# Reshaping a minibinder interface, substitution by substitution

The target is a DUF4189 domain-containing protein from Stenotrophomonas maltophilia.

Target sequence: MSPRLLRSCWAEPAGQWHKTWGAIASSPSTNEAGVATGRATKEDAERVALEGCGMRAARDCRVLIAYRNQCAAWVVPQSQRNGARGGVASGKDLKEAIAQAQKICVDPAGTQCKVAYSACSEPVYEAF

Starting binder sequence: DRAELARAAERLVRAMLREGVDFTKVVAFFSHGGRRDAVRAFARMIEWLKREGASPRLIRHAEALKRLMERSPDPQYVLDLFLSGVVAAILQQ

The predicted pose of the binder on its target:
Amino acid sequence: MSPRLLRSCWAEPAGQWHKTWGAIASSPSTNEAGVATGRATKEDAERVALEGCGMRAARDCRVLIAYRNQCAAWVVPQSQRNGARGGVASGKDLKEAIAQAQKICVDPAGTQCKVAYSACSEPVYEAF
Amino acid sequence: DRAELARAAERLVRAMLREGVDFTKVVAFFSHGGRRDAVRAFARMIEWLKREGASPRLIRHAEALKRLMERSPDPQYVLDLFLSGVVAAILQQ
Repeated sequence: MSPRLLRSCWAEPAGQWHKTWGAIASSPSTNEAGVATGRATKEDAERVALEGCGMRAARDCRVLIAYRNQCAAWVVPQSQRNGARGGVASGKDLKEAIAQAQKICVDPAGTQCKVAYSACSEPVYEAF
Repeated sequence: DRAELARAAERLVRAMLREGVDFTKVVAFFSHGGRRDAVRAFARMIEWLKREGASPRLIRHAEALKRLMERSPDPQYVLDLFLSGVVAAILQQ
């Protein structure tokens, strides 16, 4: 049953669901990282991820992805040789997010990349 | 309850050390519990990290954020800071 059907003809609900934002940030020079989920706005999710990435004084933190009401994954190569490249992606669920991140990730040894982080930014219920 | 906190801590440590990090259920649990429950969950997580041989740096990070959680009005923020450090530890291996 959709929330619109519950609201449109009868009674106001006592609260409502809000889709939430997540974000992932990194520092290429230090390999520091920051993550956020469950934030009300894109800007807040990005701020929290950047603060986490910078809490040990990295100065080149940048947002890799911001996502809303979805899942995200960050996968990394298991070997750190020339050509190694991590992957960050979002998707409708964890399986899709990981699969999309794996397509981007390059492990020079040819093995599957390791999942370093995955999460979903679930809706939250907020009472009036 | 204590059993749910122990299972949450075990899932977090297992994901972090072996399968990658999926904190959706752990985050939901910390978000619905009070501050005291979140602090207990951190304490259990630290016990599991030590038992599983996590680095001293990650353990110190978790202990510092447990102390911050004791005072913070925003437990989700503190959890995100913790998870940021976990991901960094994986990237810096």

All structures and outcomes described here come from model predictions, not from experiments.

## 1. What does V87->Y do in the binder's fifth helix?

The variant ranks far worse than the starting design, which remains the baseline. Binder V87 nestles against target A33, W74 and Y117, whereas the tyrosine variant cannot be placed reliably on the target. The ring is probably too bulky for this hydrophobic site.

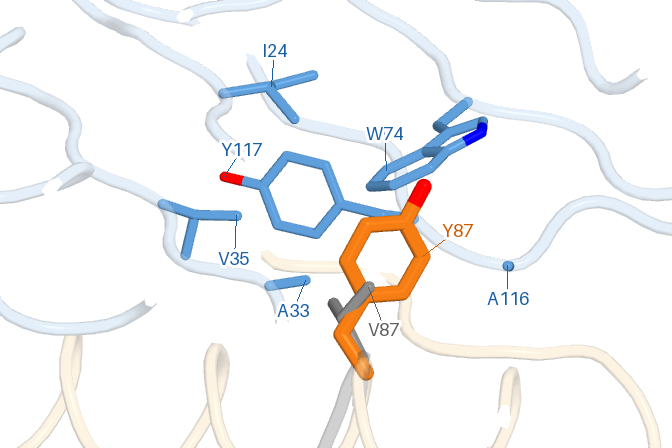
V87->Y near target A33, W74 and Y117, with the old side chain gray, the new one orange and target residues blue. These views use one predicted model apiece and draw its polar contacts as dashes; the text follows the consensus of the predictions, so the two can differ.

## 2. How does the binder respond to S84->D/L91->E?

This pair is predicted to weaken binding greatly and is discarded. Binder S84 lies against target G34 and G52 and hydrogen-bonds to the V35 backbone, while binder loop residue L91 touches target N31, W74 and V76. No trustworthy complex emerges afterward. Burying either carboxylate could be costly, but their effects cannot be separated.

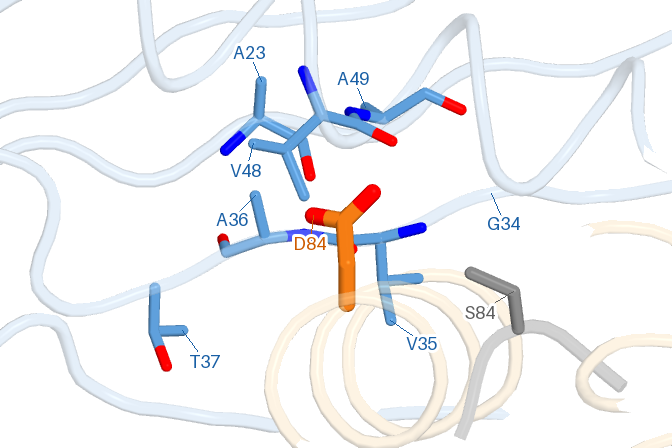
S84->D, overlaid on the earlier pose, near target G34, V35 and A36.

## 3. Does E19->D/V21->I make a difference?

The ranking hardly moves, so the baseline stays. Binder position 19, in the first helix, has no lasting target contact either way. At loop position 21, isoleucine loses valine's packing on target Y117 but retains backbone hydrogen bonding to S118, suggesting that this packing is dispensable.

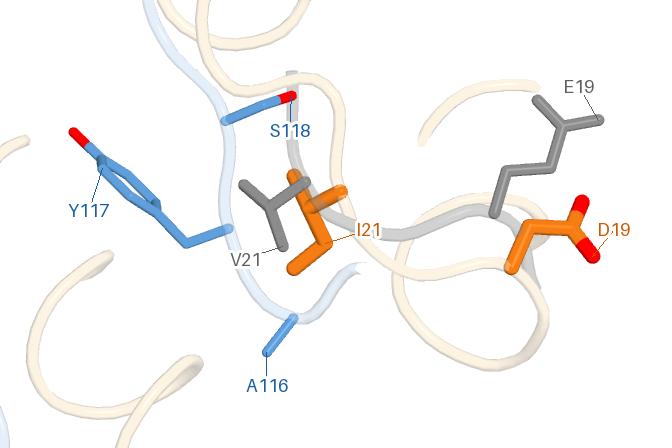
V21->I and E19->D, shown with target A116, Y117 and S118.

## 4. What happens with L91->P in the binder's tail?

It ranks better and becomes the baseline. Leucine rests on target N31, W74 and V76, while proline only grazes V76 and Q80. Elsewhere, binder V21 gains a backbone hydrogen bond with target A116, and binder F23 settles against target T37 and A119, although some other contacts disappear. Proline may help indirectly, by restricting the tail and adjusting how the binder sits.

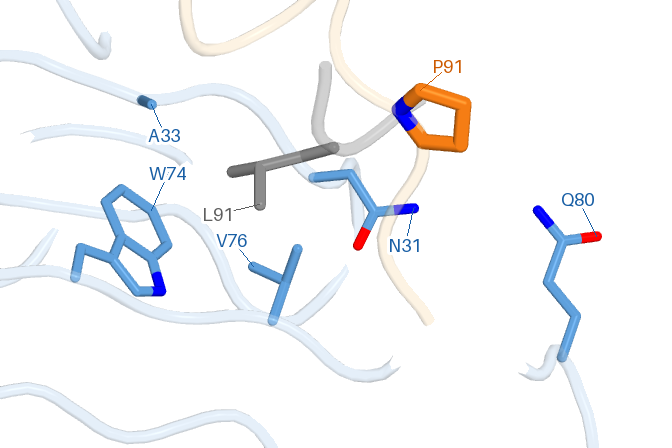
L91->P beside target N31, W74, V76 and Q80.

## 5. Where does A88->G/I90->M rank?

It comes out about level with the baseline and is not kept. In the fifth helix, binder A88 leans on target E32, which glycine merely brushes. In the tail, methionine meets target A116 just as isoleucine does, so a similar hydrophobic contact seems to survive.

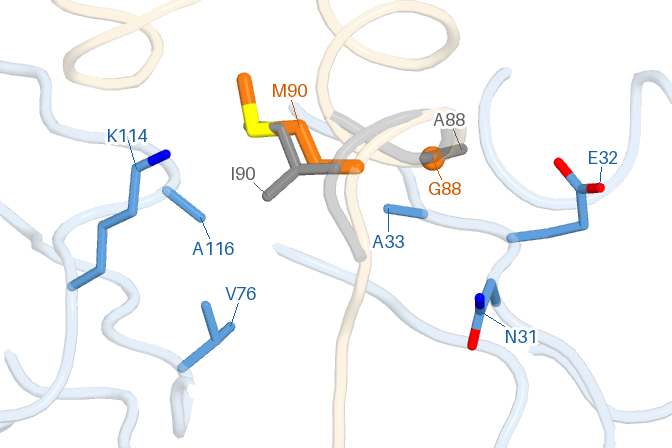
A88->G and I90->M with target N31, E32, A33 and A116.

## 6. What follows from E10->L in the first helix?

Predicted binding weakens sharply, so E10 stays. Neither residue makes a steady target contact. The contacts that binder V21 and F23 gained in trial 4 vanish while some older ones return. That hints at an indirect effect, but does not explain so large a drop.

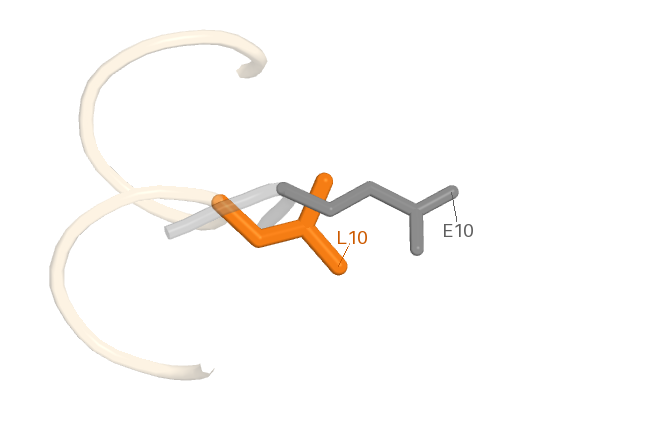
E10->L, with the old binder overlaid on the new pose and no target residue near enough to draw.

## 7. How does K66->L/A88->S fare?

The pair ranks worse and is set aside. Binder S88 keeps alanine's packing on target E32 and adds hydrogen bonds to N31, E32 and the A33 backbone. Binder position 66, in the fourth helix, stays off the interface. The added contacts do not explain the decline; K66->L may carry a cost within the binder, though it is not tested alone.

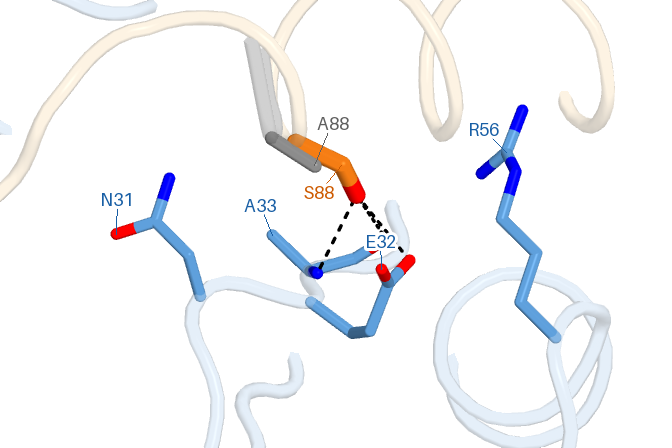
A88->S among target N31, E32, A33 and R56.

## 8. What is the effect of H32->K/L81->Q?

Predicted binding is essentially unchanged, and the baseline holds. Binder loop position 32 has no persistent target contact before or after. In the fifth helix, L81 packs against target E51 and M55, whereas glutamine hydrogen-bonds to the backbones of target V48 and G52. One kind of contact may compensate for the other.

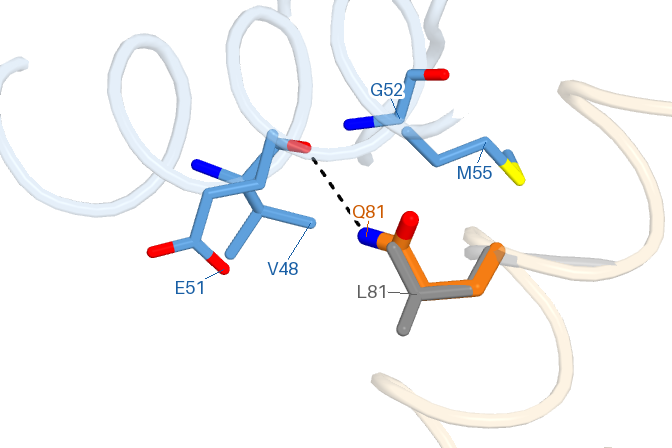
L81->Q facing target V48, E51, G52 and M55.

## 9. What does L83->I/A88->E do along the fifth helix?

This variant ranks worse, and neither substitution is retained. Binder L83 only skims target V35, while isoleucine packs on V35 and Y117. Binder E88 gains a salt bridge with target R56 but brings its negative charge close to target E32. Repulsion could outweigh the gains, although binder V87 and Q92 also lose packing.

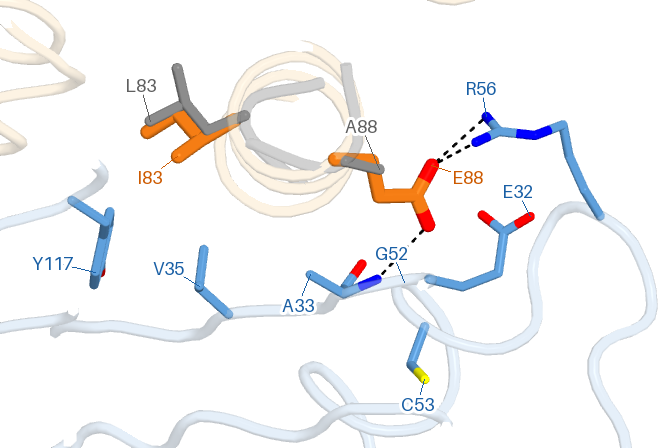
A88->E and L83->I with target E32, V35, R56 and Y117.

## 10. How does D22->T/S84->P compare with the baseline?

It ranks far worse and is dropped. Binder loop residue D22 makes only glancing contact with target S118, but binder S84 sits tightly against target G34, V35 and G52. The variant has no dependable docked arrangement. Proline removes the hydrogen-bonding hydroxyl and may distort the helix, making it the likelier, though unproven, cause.

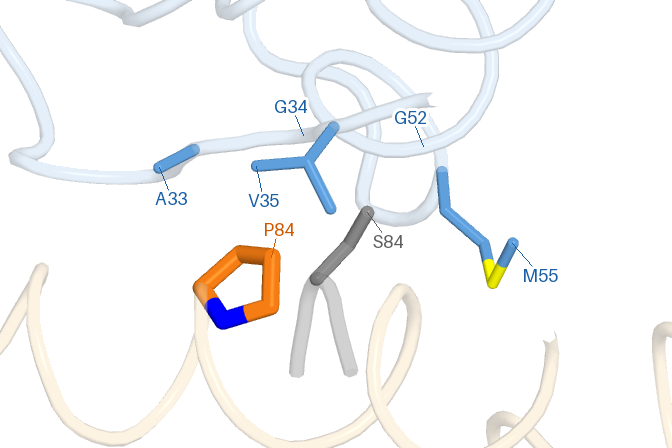
S84->P near target G34, V35 and G52.

## 11. What comes of Y77->F in the fifth helix?

The substitution is predicted to weaken binding, so tyrosine stays. Both rings rest against target V48 and E51, but phenylalanine cannot hydrogen-bond to E51. With the packing preserved, the missing hydroxyl is the likely explanation.

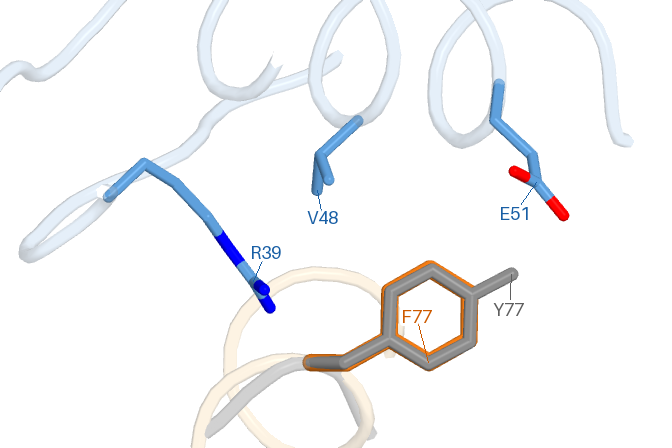
Y77->F beside target R39, V48 and E51.

## 12. What about the combination Y77->F/A88->D?

It ranks far worse than the baseline and is rejected. The hydrogen bond to target E51 is lost again, and binder D88 now places a carboxylate beside target E32. Since Y77->F alone costs less, aspartate appears to add a penalty, plausibly through charge repulsion.

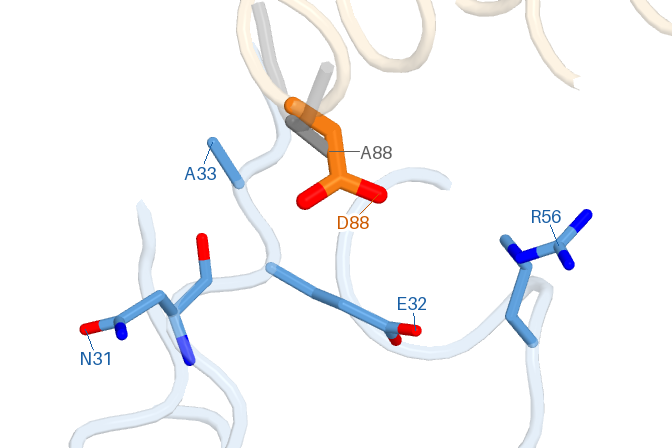
A88->D among target N31, E32, A33 and R56.

## 13. How does V27->Q/A88->S turn out?

Together these are predicted to strengthen binding, and both enter the baseline. Binder S88 again supplies hydrogen bonds to target N31, E32 and A33 that alanine lacks. Binder position 27, in the second helix, has no steady target contact as either residue. The same serine appears in trial 7, which ranks worse, so its partner substitution evidently matters in a way these contacts do not reveal.

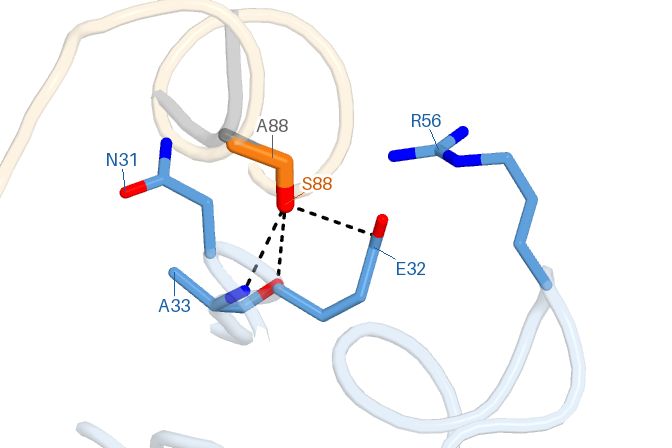
A88->S shown with target N31, E32, A33 and R56.

## 14. What changes with S31->A/I90->N?

The design ranks better and takes over as the baseline. In the second helix, binder A31 forms a backbone-to-backbone hydrogen bond with target C120, where serine had no lasting contact. In the tail, N90 gives up isoleucine's contacts with target N31 and A116.

The whole binder also shifts. Its R2 forms a salt bridge with target E51, its A6 meets target M55, and its Q27 hydrogen-bonds to the target A116 backbone, while its V21 releases target A116, Y117 and S118. The gain may come from this new seating, and neither substitution can be credited alone.

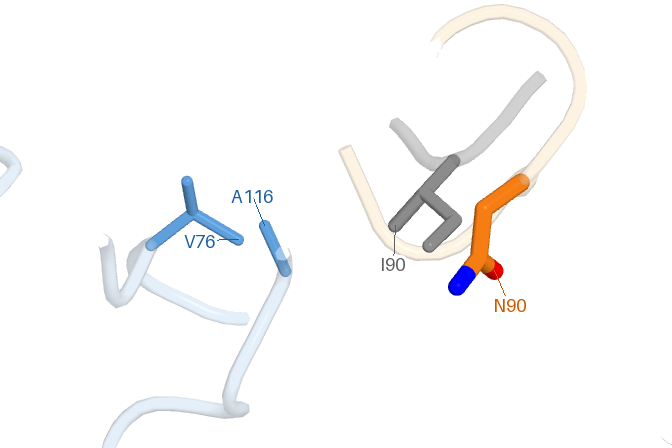
I90->N near target V76 and A116.

## 15. Does R36->I in a binder loop alter the ranking?

It makes no appreciable difference and is not adopted. Arginine scarcely reaches target W17, and isoleucine has no stable target contact. Binder G33 gains backbone hydrogen bonds with target C120 and E122, without evident benefit.

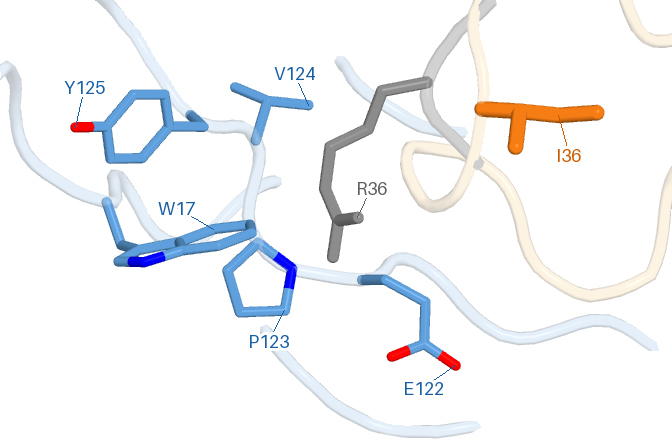
R36->I with target W17, E122 and P123.

## 16. What results from D80->N/Q93->V?

The variant ranks about the same, leaving the baseline in place. In the fifth helix, N80 loses packing on target V35 but keeps aspartate's contacts with A36, V48 and the T37 backbone, so the charge seems unnecessary. At the binder's tip, valine trades glutamine's contact with target W74 for V76 and A116.

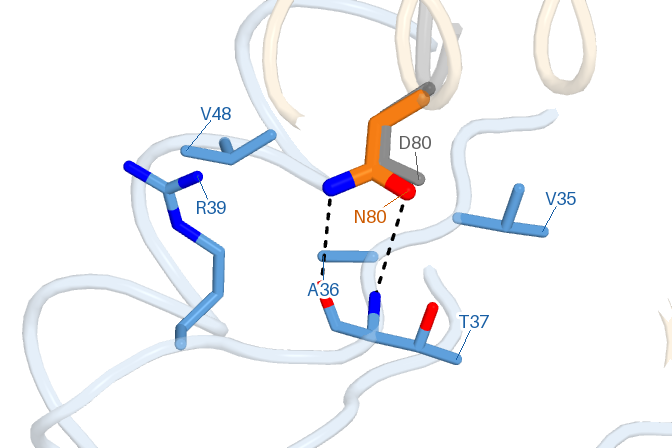
D80->N beside target V35, A36, T37 and V48.

## The best design and what the predictions favor

The best design comes from trial 14 and carries V27->Q/S31->A/A88->S/I90->N/L91->P. It ranks far better than the start, with a confidently predicted interface.

Final binder sequence: DRAELARAAERLVRAMLREGVDFTKVQAFFAHGGRRDAVRAFARMIEWLKREGASPRLIRHAEALKRLMERSPDPQYVLDLFLSGVVSANPQQ

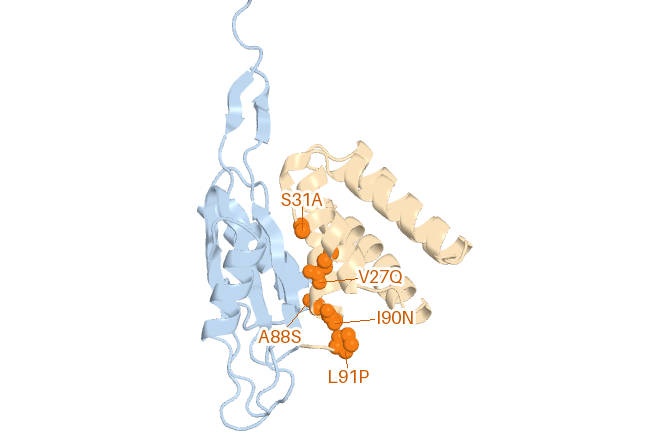
The final complex, with the target pale blue, the binder pale orange and side chains that differ from the start as orange spheres.

The binder's fifth helix carries much of the modelled interface. The predictions favor tyrosine at 77 to hydrogen-bond with target E51, a small serine at 84 against the target backbone, and a compact valine at 87 beside target W74 and Y117. Serine at 88 offers neutral hydrogen bonding near target E32, though the outcome depends on the accompanying substitution. Position 80 appears to accept aspartate or asparagine, and 81 leucine or glutamine.

Around that helix, binder R2 and D74 pair with target E51 and R39, binder Q27 and A31 hydrogen-bond to the target backbone, and proline is preferred to leucine at 91.

The predictions argue against a bulky ring at 87, acidic residues at 88 and leucine at 10, even though that last position makes no steady contact. Aspartate or proline at 84 and glutamate at 91 also look risky, although each is tested only in a pair.